Biochemist: The target is a CENP-V/GFA domain-containing protein from Actinomycetes, possibly just one domain of it. The binder is a nanobody, numbered sequentially rather than by an antibody scheme.

Target: MSTSGTELRSGGCLCGKIKFTVVGEPDYPHTCSCPHCQKLSGGPMMSWVSFPLVGLVWTGASGTPSWYYTFEGETKRGFCPSCGSQLCALDDGGDTIAITLSALDEATDLIPVNQSFRGDAVTWLPQVSDTRHSVVG

Starting nanobody: QVQLQESGGGLVQAGGSLRLSCAASGSISSIYEMTWYRQAPGKQREWVATMSYLGKPEYASSVEGRFTLSRDNAKNTVYLQMNSLKPEDTAVYYCNLDTPLGGYWGQGTQVTVSS

In silico complex, binder last:
């Protein structure tokens, strides 16, 4: 008798020491080619999707991620200090959390709908089309 | 949490000018990208111009040299100065704020350029 209409997703870092669950509607799967995303990932972009912060639970043995402010006192990136995995981004005082798509255990249904900061992307990166605005077919 | 309000649209004759404003309210990440899009009746939205938190504007080729972005960070507002307007610029203009944590849209402002 334990049926639920609430979707729960799980994820974590490469080494498994930081794990989480999220409940809530995923919002805005996208890629980002800003310089912070490039430097932190070591690649030409990162990928993201946002969830309500109140639905996030850290479930791993090492608790919460380590945090690095990419904008001091405003925006921080969560990562695993043991394996380096980049997991999330969070604004101080915000009510949503951005999770890297690759941190989710199952994300194949979360198709990027845009590429932010595409003007900062390296020229060899295939572009992700902005599909958020196709309202009439 | 964030609300965007466009203003400054209207009717103008070809060759004229308008300045659009996109004002953001609420909590805004210091990492952001503000973009103007436009949509003519029966067409898909098209990208017009983008201003990132780094301050370097980029423009679609169809508007470069005629449109200029500027911003007032104290007011959380980006401006689109539109000069040498053509009938083909007629559209609803939308602003978009993109942050690492989410994207937001205004309701749009109508620009009509008569010949």
């Amino acid at each position: 008798m334990s049926t639920s209409g609430t979707e729960l997703r799980s994820g974590g870092c490469l080494c498994g020491k930081i794990k989480f669950t999220v409940v809530g509607e995923p919002d805005y799967p996208h890629t980002c080619s800003c310089p912070h995303c490039q430097k932190l990932s070591g690649g030409p972009m990162m990928s993201w999707v946002s969830f309500p912060l109140v639905g996030l639970v850290w479930t791993g043995a090492s608790g919460t991620p380590s945090w690095y402010y990419t904008f001091e006192g405003e925006t921080k990136r969560g990562f695993c200090p043991s394996c380096g995995s980049q997991l999330c981004a969070l604004d101080d005082g915000g009510d949503t959390i951005a999770i890297t798509l690759s941190a989710l255990d199952e994300a194949t249904d979360l198709i990027p709908v845009n590429q932010s900061f595409r003007g900062d992307a390296v020229t060899w990166l295939p572009q992700v089309s902005d599909t958020r605005h196709s309202v009439v077919g | 949490q964030v609300q965007l309000q466009e203003s400054g649209g209207g009717l103008v004759q070809a060759g004229g000018s308008l300045r659009l404003s996109c004002a953001a309210s609420g909590s805004i990440s210091s990492i952001y990208e503000m973009t103007w899009y436009r949509q003519a009746p029966g067409k898909q939205r098209e990208w017009v111009a983008t201003m990132s938190y780094l301050g370097k504007p980029e423009y679609a080729s169809s508007v470069e040299g005629r449109f200029t972005l500027s911003r007032d960070n104290a007011k959380n507002t980006v401006y689109l100065q539109m000069n040498s307007l053509k009938p083909e610029d007629t559209a609803v203009y939308y602003c978009n704020l993109d942050t690492p944590l989410g994207g937001y849209w205004g309701q749009g402002t109508q620009v009509t350029v008569s010949s």

What does the site look like?

Structural biologist: The target offers a strand surface including W48, A89 and A98, the cysteines C32 and C34, and loops bearing aromatic Y28, F71 and F117 and charged E74 and R132. All the structures and outcomes here are computed predictions, untested by experiment.

Biochemist: Each round is compared with the best design so far, the reference. What does E33->G in CDR1 do?

Structural biologist: Predicted binding is essentially unchanged. E33 lies against the target's F117 and hydrogen-bonds to its backbone, while glycine hardly reaches it, so those contacts appear dispensable. The starting design remains the reference.

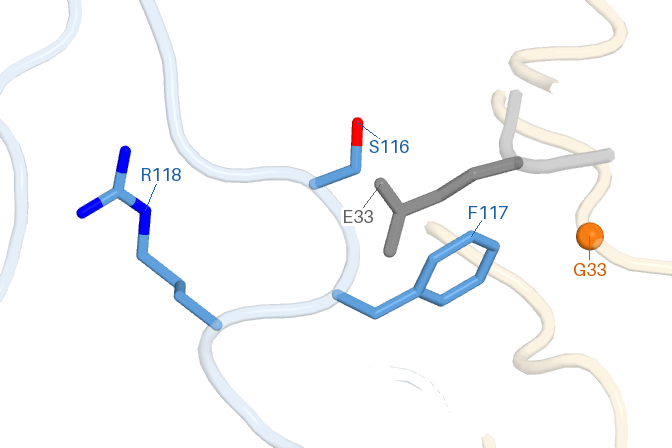
E33->G beside target S116, F117 and R118, with the old side chain gray, the new one orange and target residues blue. Each close-up shows one of several predicted models, with close polar atoms joined by dashes; the text follows the consensus of the predictions, so the two can differ.

Biochemist: And L101->I in CDR3?

Structural biologist: Predicted binding is improved, and I101 is carried forward. Leucine contacts target A89, L90, D91 and A98, with a backbone hydrogen bond to S50. Isoleucine keeps only A89 and L90 but adds T75, and the binder's P100 settles against target C34. The earlier branching may fit these strands better.

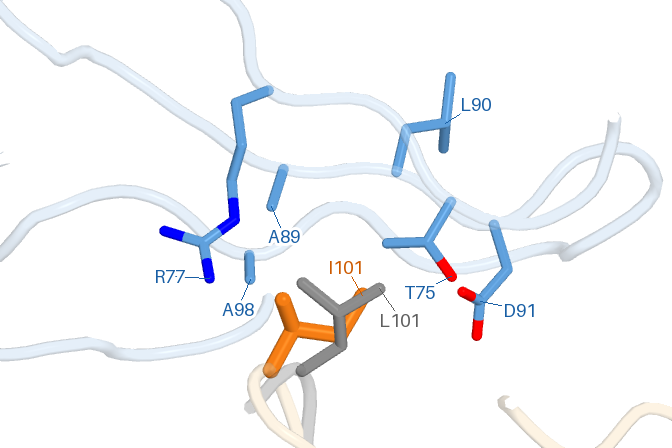
L101->I near target T75, A89 and L90, with the old binder laid onto the new pose.

Biochemist: What about P100->T next door?

Structural biologist: That leaves predicted binding about the same, so proline stays. Threonine trades contacts with target C34 and F117 for C32, W48 and a backbone hydrogen bond to H30, apparently an even exchange.

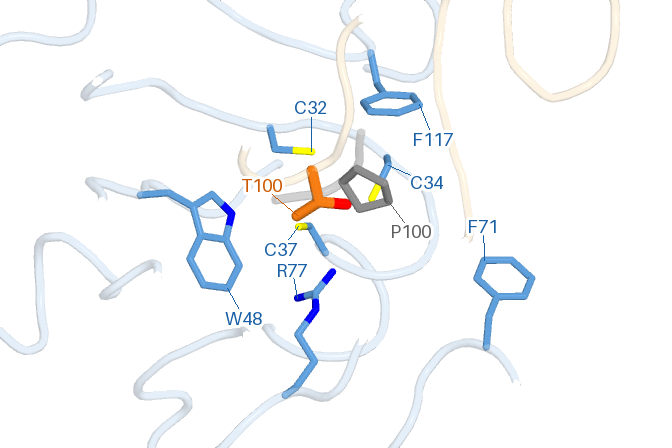
P100->T among target C32, C34, W48 and F117.

Biochemist: Suppose E33->A comes with P100->Y?

Structural biologist: Predicted binding is sharply reduced. Both original residues touch target F117, but the variant cannot be placed reliably. Since position 33 tolerates glycine, I suspect tyrosine crowds the surface around target C34, though the pair doesn't isolate that.

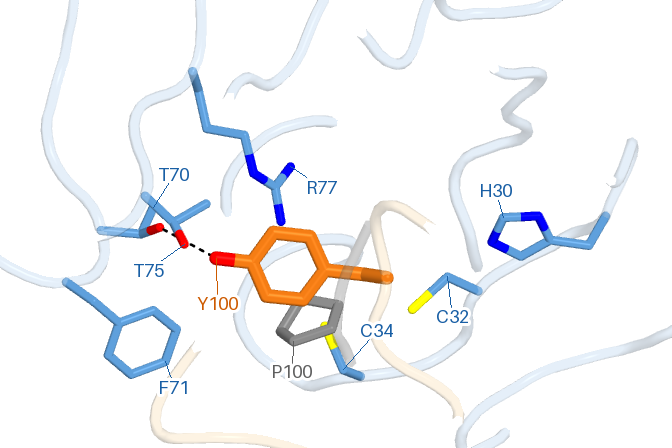
P100->Y near target C32, C34 and F71.

Biochemist: How does E33->W fare alone?

Structural biologist: It reduces predicted binding. There is no dependable pose to show what replaces glutamate's contacts with target F117. The large indole may simply lack room.

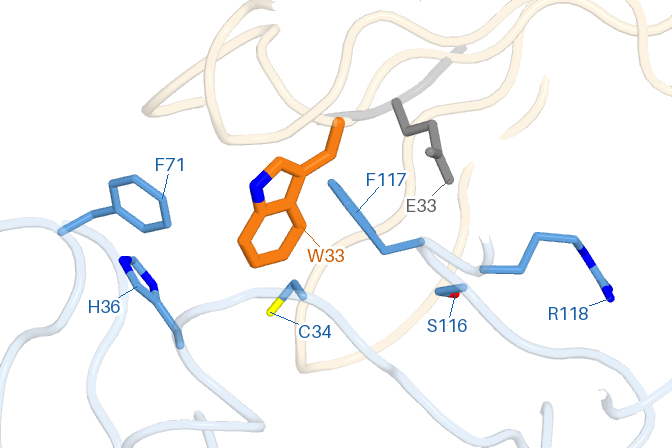
E33->W near target H36, F71 and F117.

Biochemist: And P100->S?

Structural biologist: Predicted binding holds steady, and the reference keeps proline. Serine only grazes target C34 and F117, where proline rests, while the binder's I101 gains contact with target W48. Small side chains seem acceptable here.

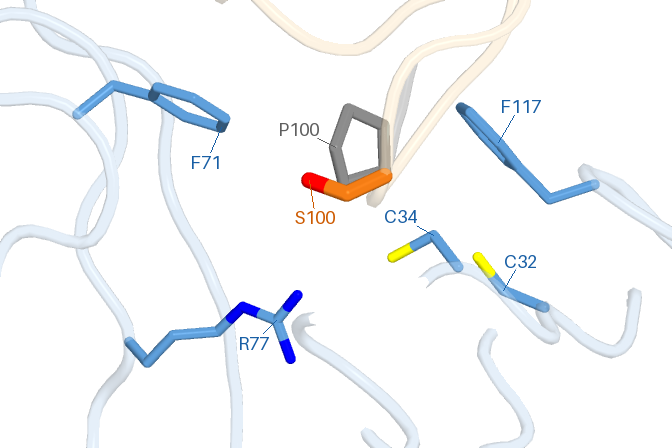
P100->S beside target C32, C34 and F117.

Biochemist: What happens with Y53->K in CDR2 plus I101->D?

Structural biologist: Predicted binding is greatly reduced. In the reference, Y53 lies against target P35 and F117, and I101 against T75, A89 and L90. The variant has no trustworthy placement. Charges at these largely nonpolar contacts are probably costly to strip of water, but either mutation could be responsible.

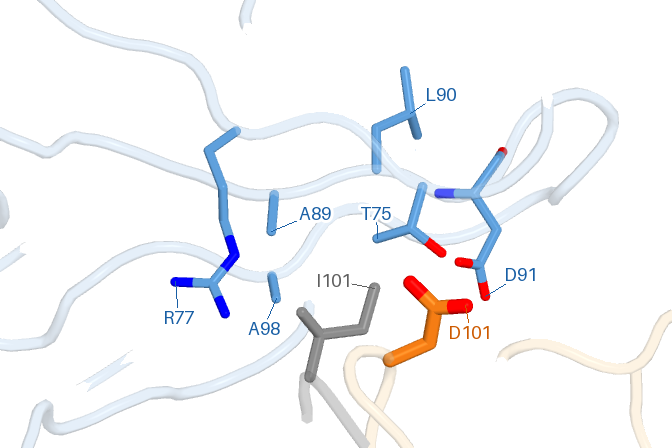
I101->D near target T75, A89 and D91, with the variant laid onto the earlier design's pose.

Biochemist: What about E33->D with D98->N in CDR3?

Structural biologist: The pair reduces predicted binding. The shorter D33 still touches target F117 but loses the backbone hydrogen bond. N98 retains aspartate's contacts with target Y28 and S116 and adds a hydrogen bond to R132. Glycine at 33 loses that backbone bond harmlessly, so the contacts don't readily explain this result.

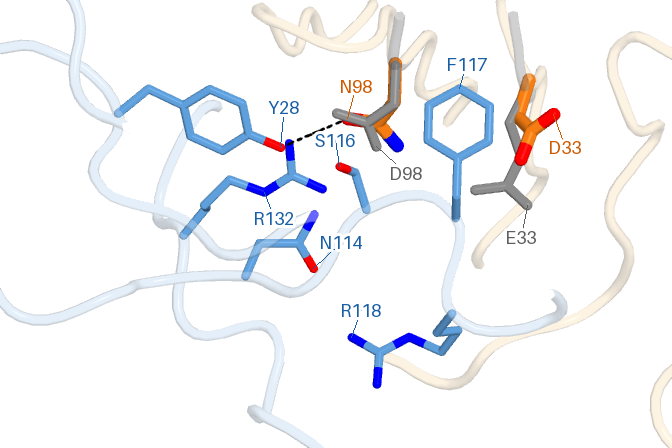
D98->N and E33->D near target Y28, F117 and R132.

Biochemist: And D98->E with G102->R, both in CDR3?

Structural biologist: Predicted binding is greatly improved, and both enter the reference. E98 keeps the hydrogen bond to target Y28, lies against Y28 and S116, and forms a salt bridge with R132. Like glycine, R102 only brushes the target. Framework R45 gains contacts with target R132 and V135. Glutamate's extra reach is a plausible cause, although R102 may contribute.

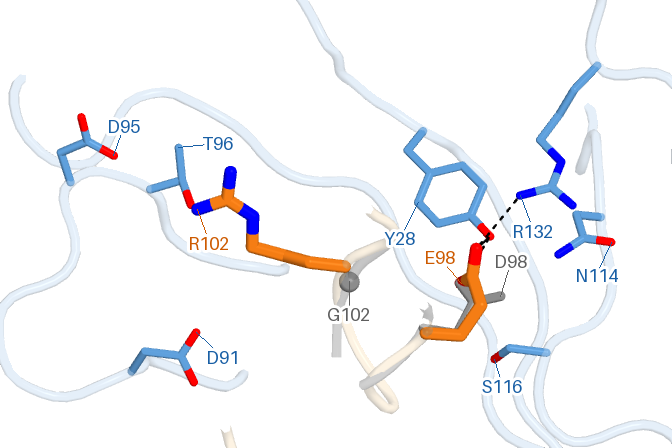
D98->E and G102->R near target Y28, D95, S116 and R132.

Biochemist: In the same loop, what do T99->S and G103->S do?

Structural biologist: There is no real change in predicted binding, and neither is kept. Position 99 stays at the margin of the interface. S103 gains packing against target Y28 and a hydrogen bond to R132, but framework W105 loses its R132 contact, perhaps cancelling the gain.

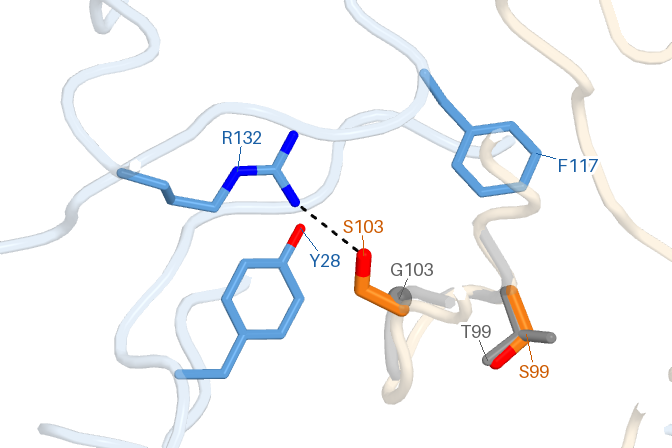
G103->S and T99->S near target Y28, F117 and R132.

Biochemist: How about Y32->H in CDR1 with G103->W?

Structural biologist: This round strongly reduces predicted binding. Either residue at 32 only skims target F117. Tryptophan adds packing against target Y28 and R132, but the binder's R45 loses its salt bridge to D130 and hydrogen bond to R132, and I31 leaves target C34. The added bulk may disturb the wider interface, though its effect isn't isolated.

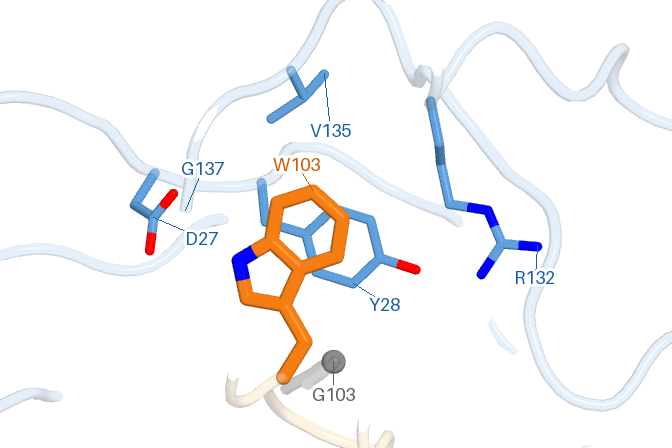
G103->W near target Y28, R132 and V135.

Biochemist: And E33->Y with P100->L?

Structural biologist: Predicted binding is much reduced. Tyrosine gains hydrogen bonds to target D120. Leucine touches C34 and F71 but gives up proline's contacts in this reference with C32, F117 and H30, and the binder's E98 loses its hydrogen bond to target Y28. This fits limited room at 33, 100 or both.

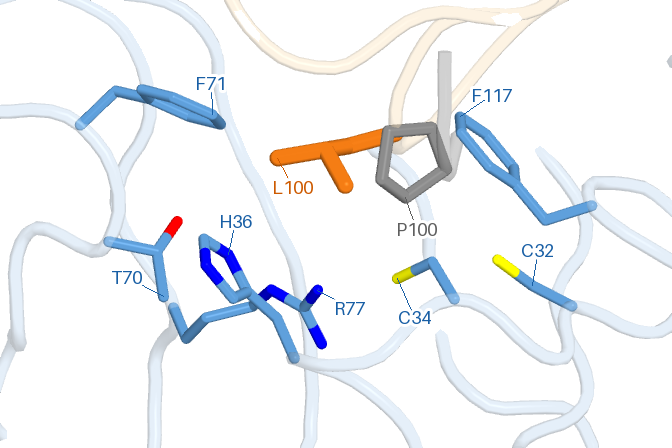
P100->L among target C32, C34, F71 and F117.

Biochemist: What if E98->D accompanies G103->S?

Structural biologist: Predicted binding is reduced. Aspartate keeps the bonds to target Y28 and R132 but loses glutamate's packing against Y28 and S116. S103 again contacts Y28 and R132, while the binder's R45 loses its bonds to D130 and R132. Since S103 is tolerated in the earlier pair, the shorter acid is the likelier cause.

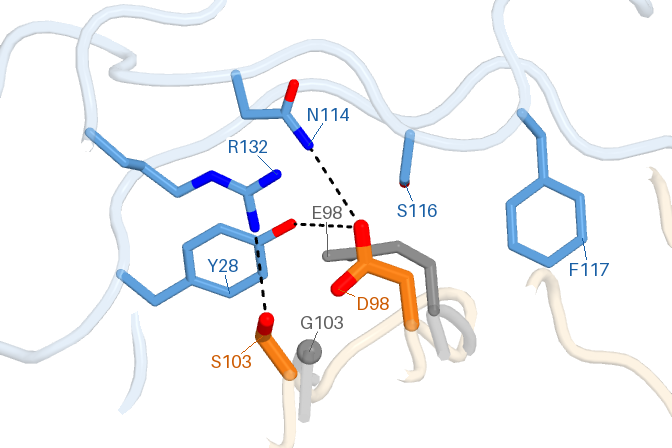
E98->D and G103->S near target Y28, N114, S116 and R132.

Biochemist: What do S30->R and Y32->A do in CDR1?

Structural biologist: They improve predicted binding, and both are kept. R30 preserves serine's contact with target F71 and backbone hydrogen bond to E74, and replaces the side-chain hydrogen bond with a salt bridge. The binder's S29 also bonds to E74. A32, like tyrosine, scarcely meets F117. Charge pairing may explain the gain, but the mutations aren't separated.

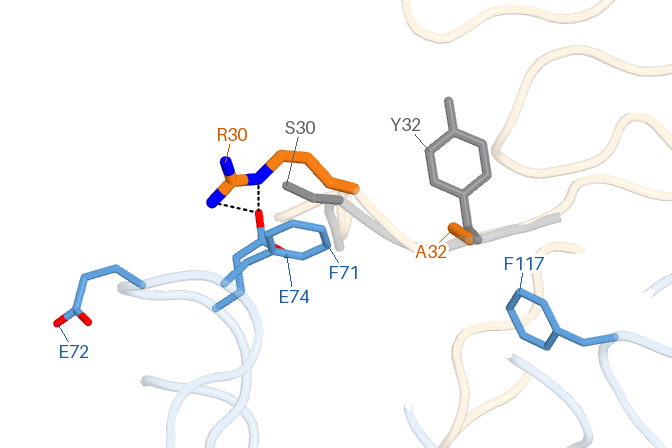
S30->R and Y32->A near target F71, E74 and F117.

Biochemist: And S29->K in CDR1 with E98->L?

Structural biologist: Predicted binding is severely reduced. Lysine loses serine's hydrogen bond to target E74. Leucine still rests against Y28 and S116 but cannot make glutamate's hydrogen bond or salt bridge. Either polar loss could matter.

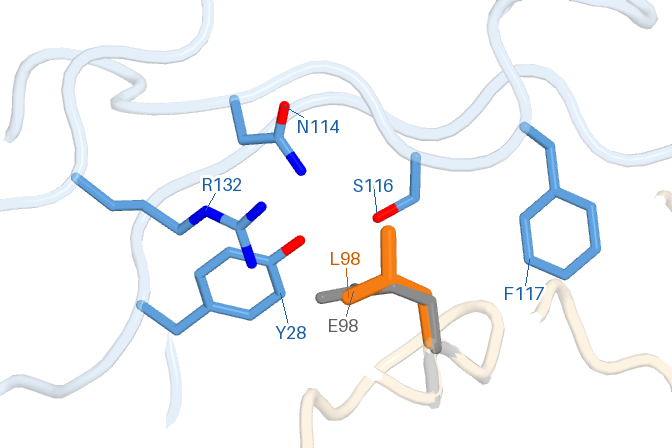
E98->L near target Y28, S116 and R132.

Biochemist: Which design comes out best?

Structural biologist: The one carrying S30->R, Y32->A, D98->E, L101->I and G102->R. Its predicted binding is greatly improved over the start, and its interface is modelled with confidence.

Final nanobody: QVQLQESGGGLVQAGGSLRLSCAASGSISRIAEMTWYRQAPGKQREWVATMSYLGKPEYASSVEGRFTLSRDNAKNTVYLQMNSLKPEDTAVYYCNLETPIRGYWGQGTQVTVSS

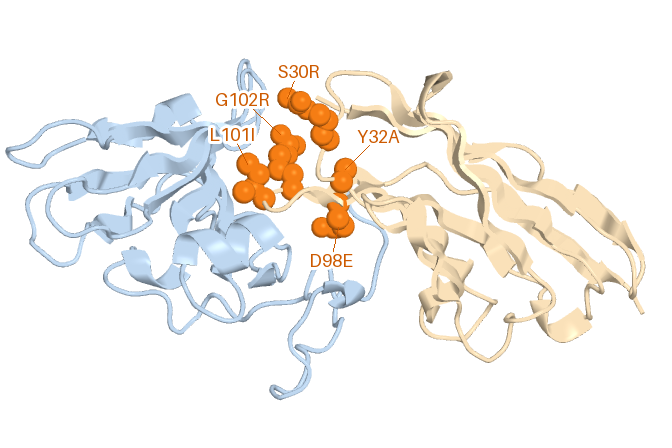
The final complex, with the target pale blue, the binder pale orange and side chains that differ from the start as orange spheres.

Biochemist: So what does this target want from a binder?

Structural biologist: The predictions favor glutamate at 98, spanning target Y28, S116 and R132; isoleucine at 101, against W48, A89 and A98 in the final model; and arginine at 30, beside F71 and E74. Of these, only isoleucine's benefit is shown alone. The binder's I31, Y53 and P100 supply nonpolar surface around target F117, while framework Y37, R45 and W105 meet R132.

They also favor a compact residue at 100 and glutamate or glycine at 33. They disfavor tryptophan at 33 and, on the weaker evidence of paired mutations, bulk at 100 or 103, lysine at 53 with aspartate at 101, and a shorter or uncharged residue at 98. New contacts seem to offer little when they displace existing ones.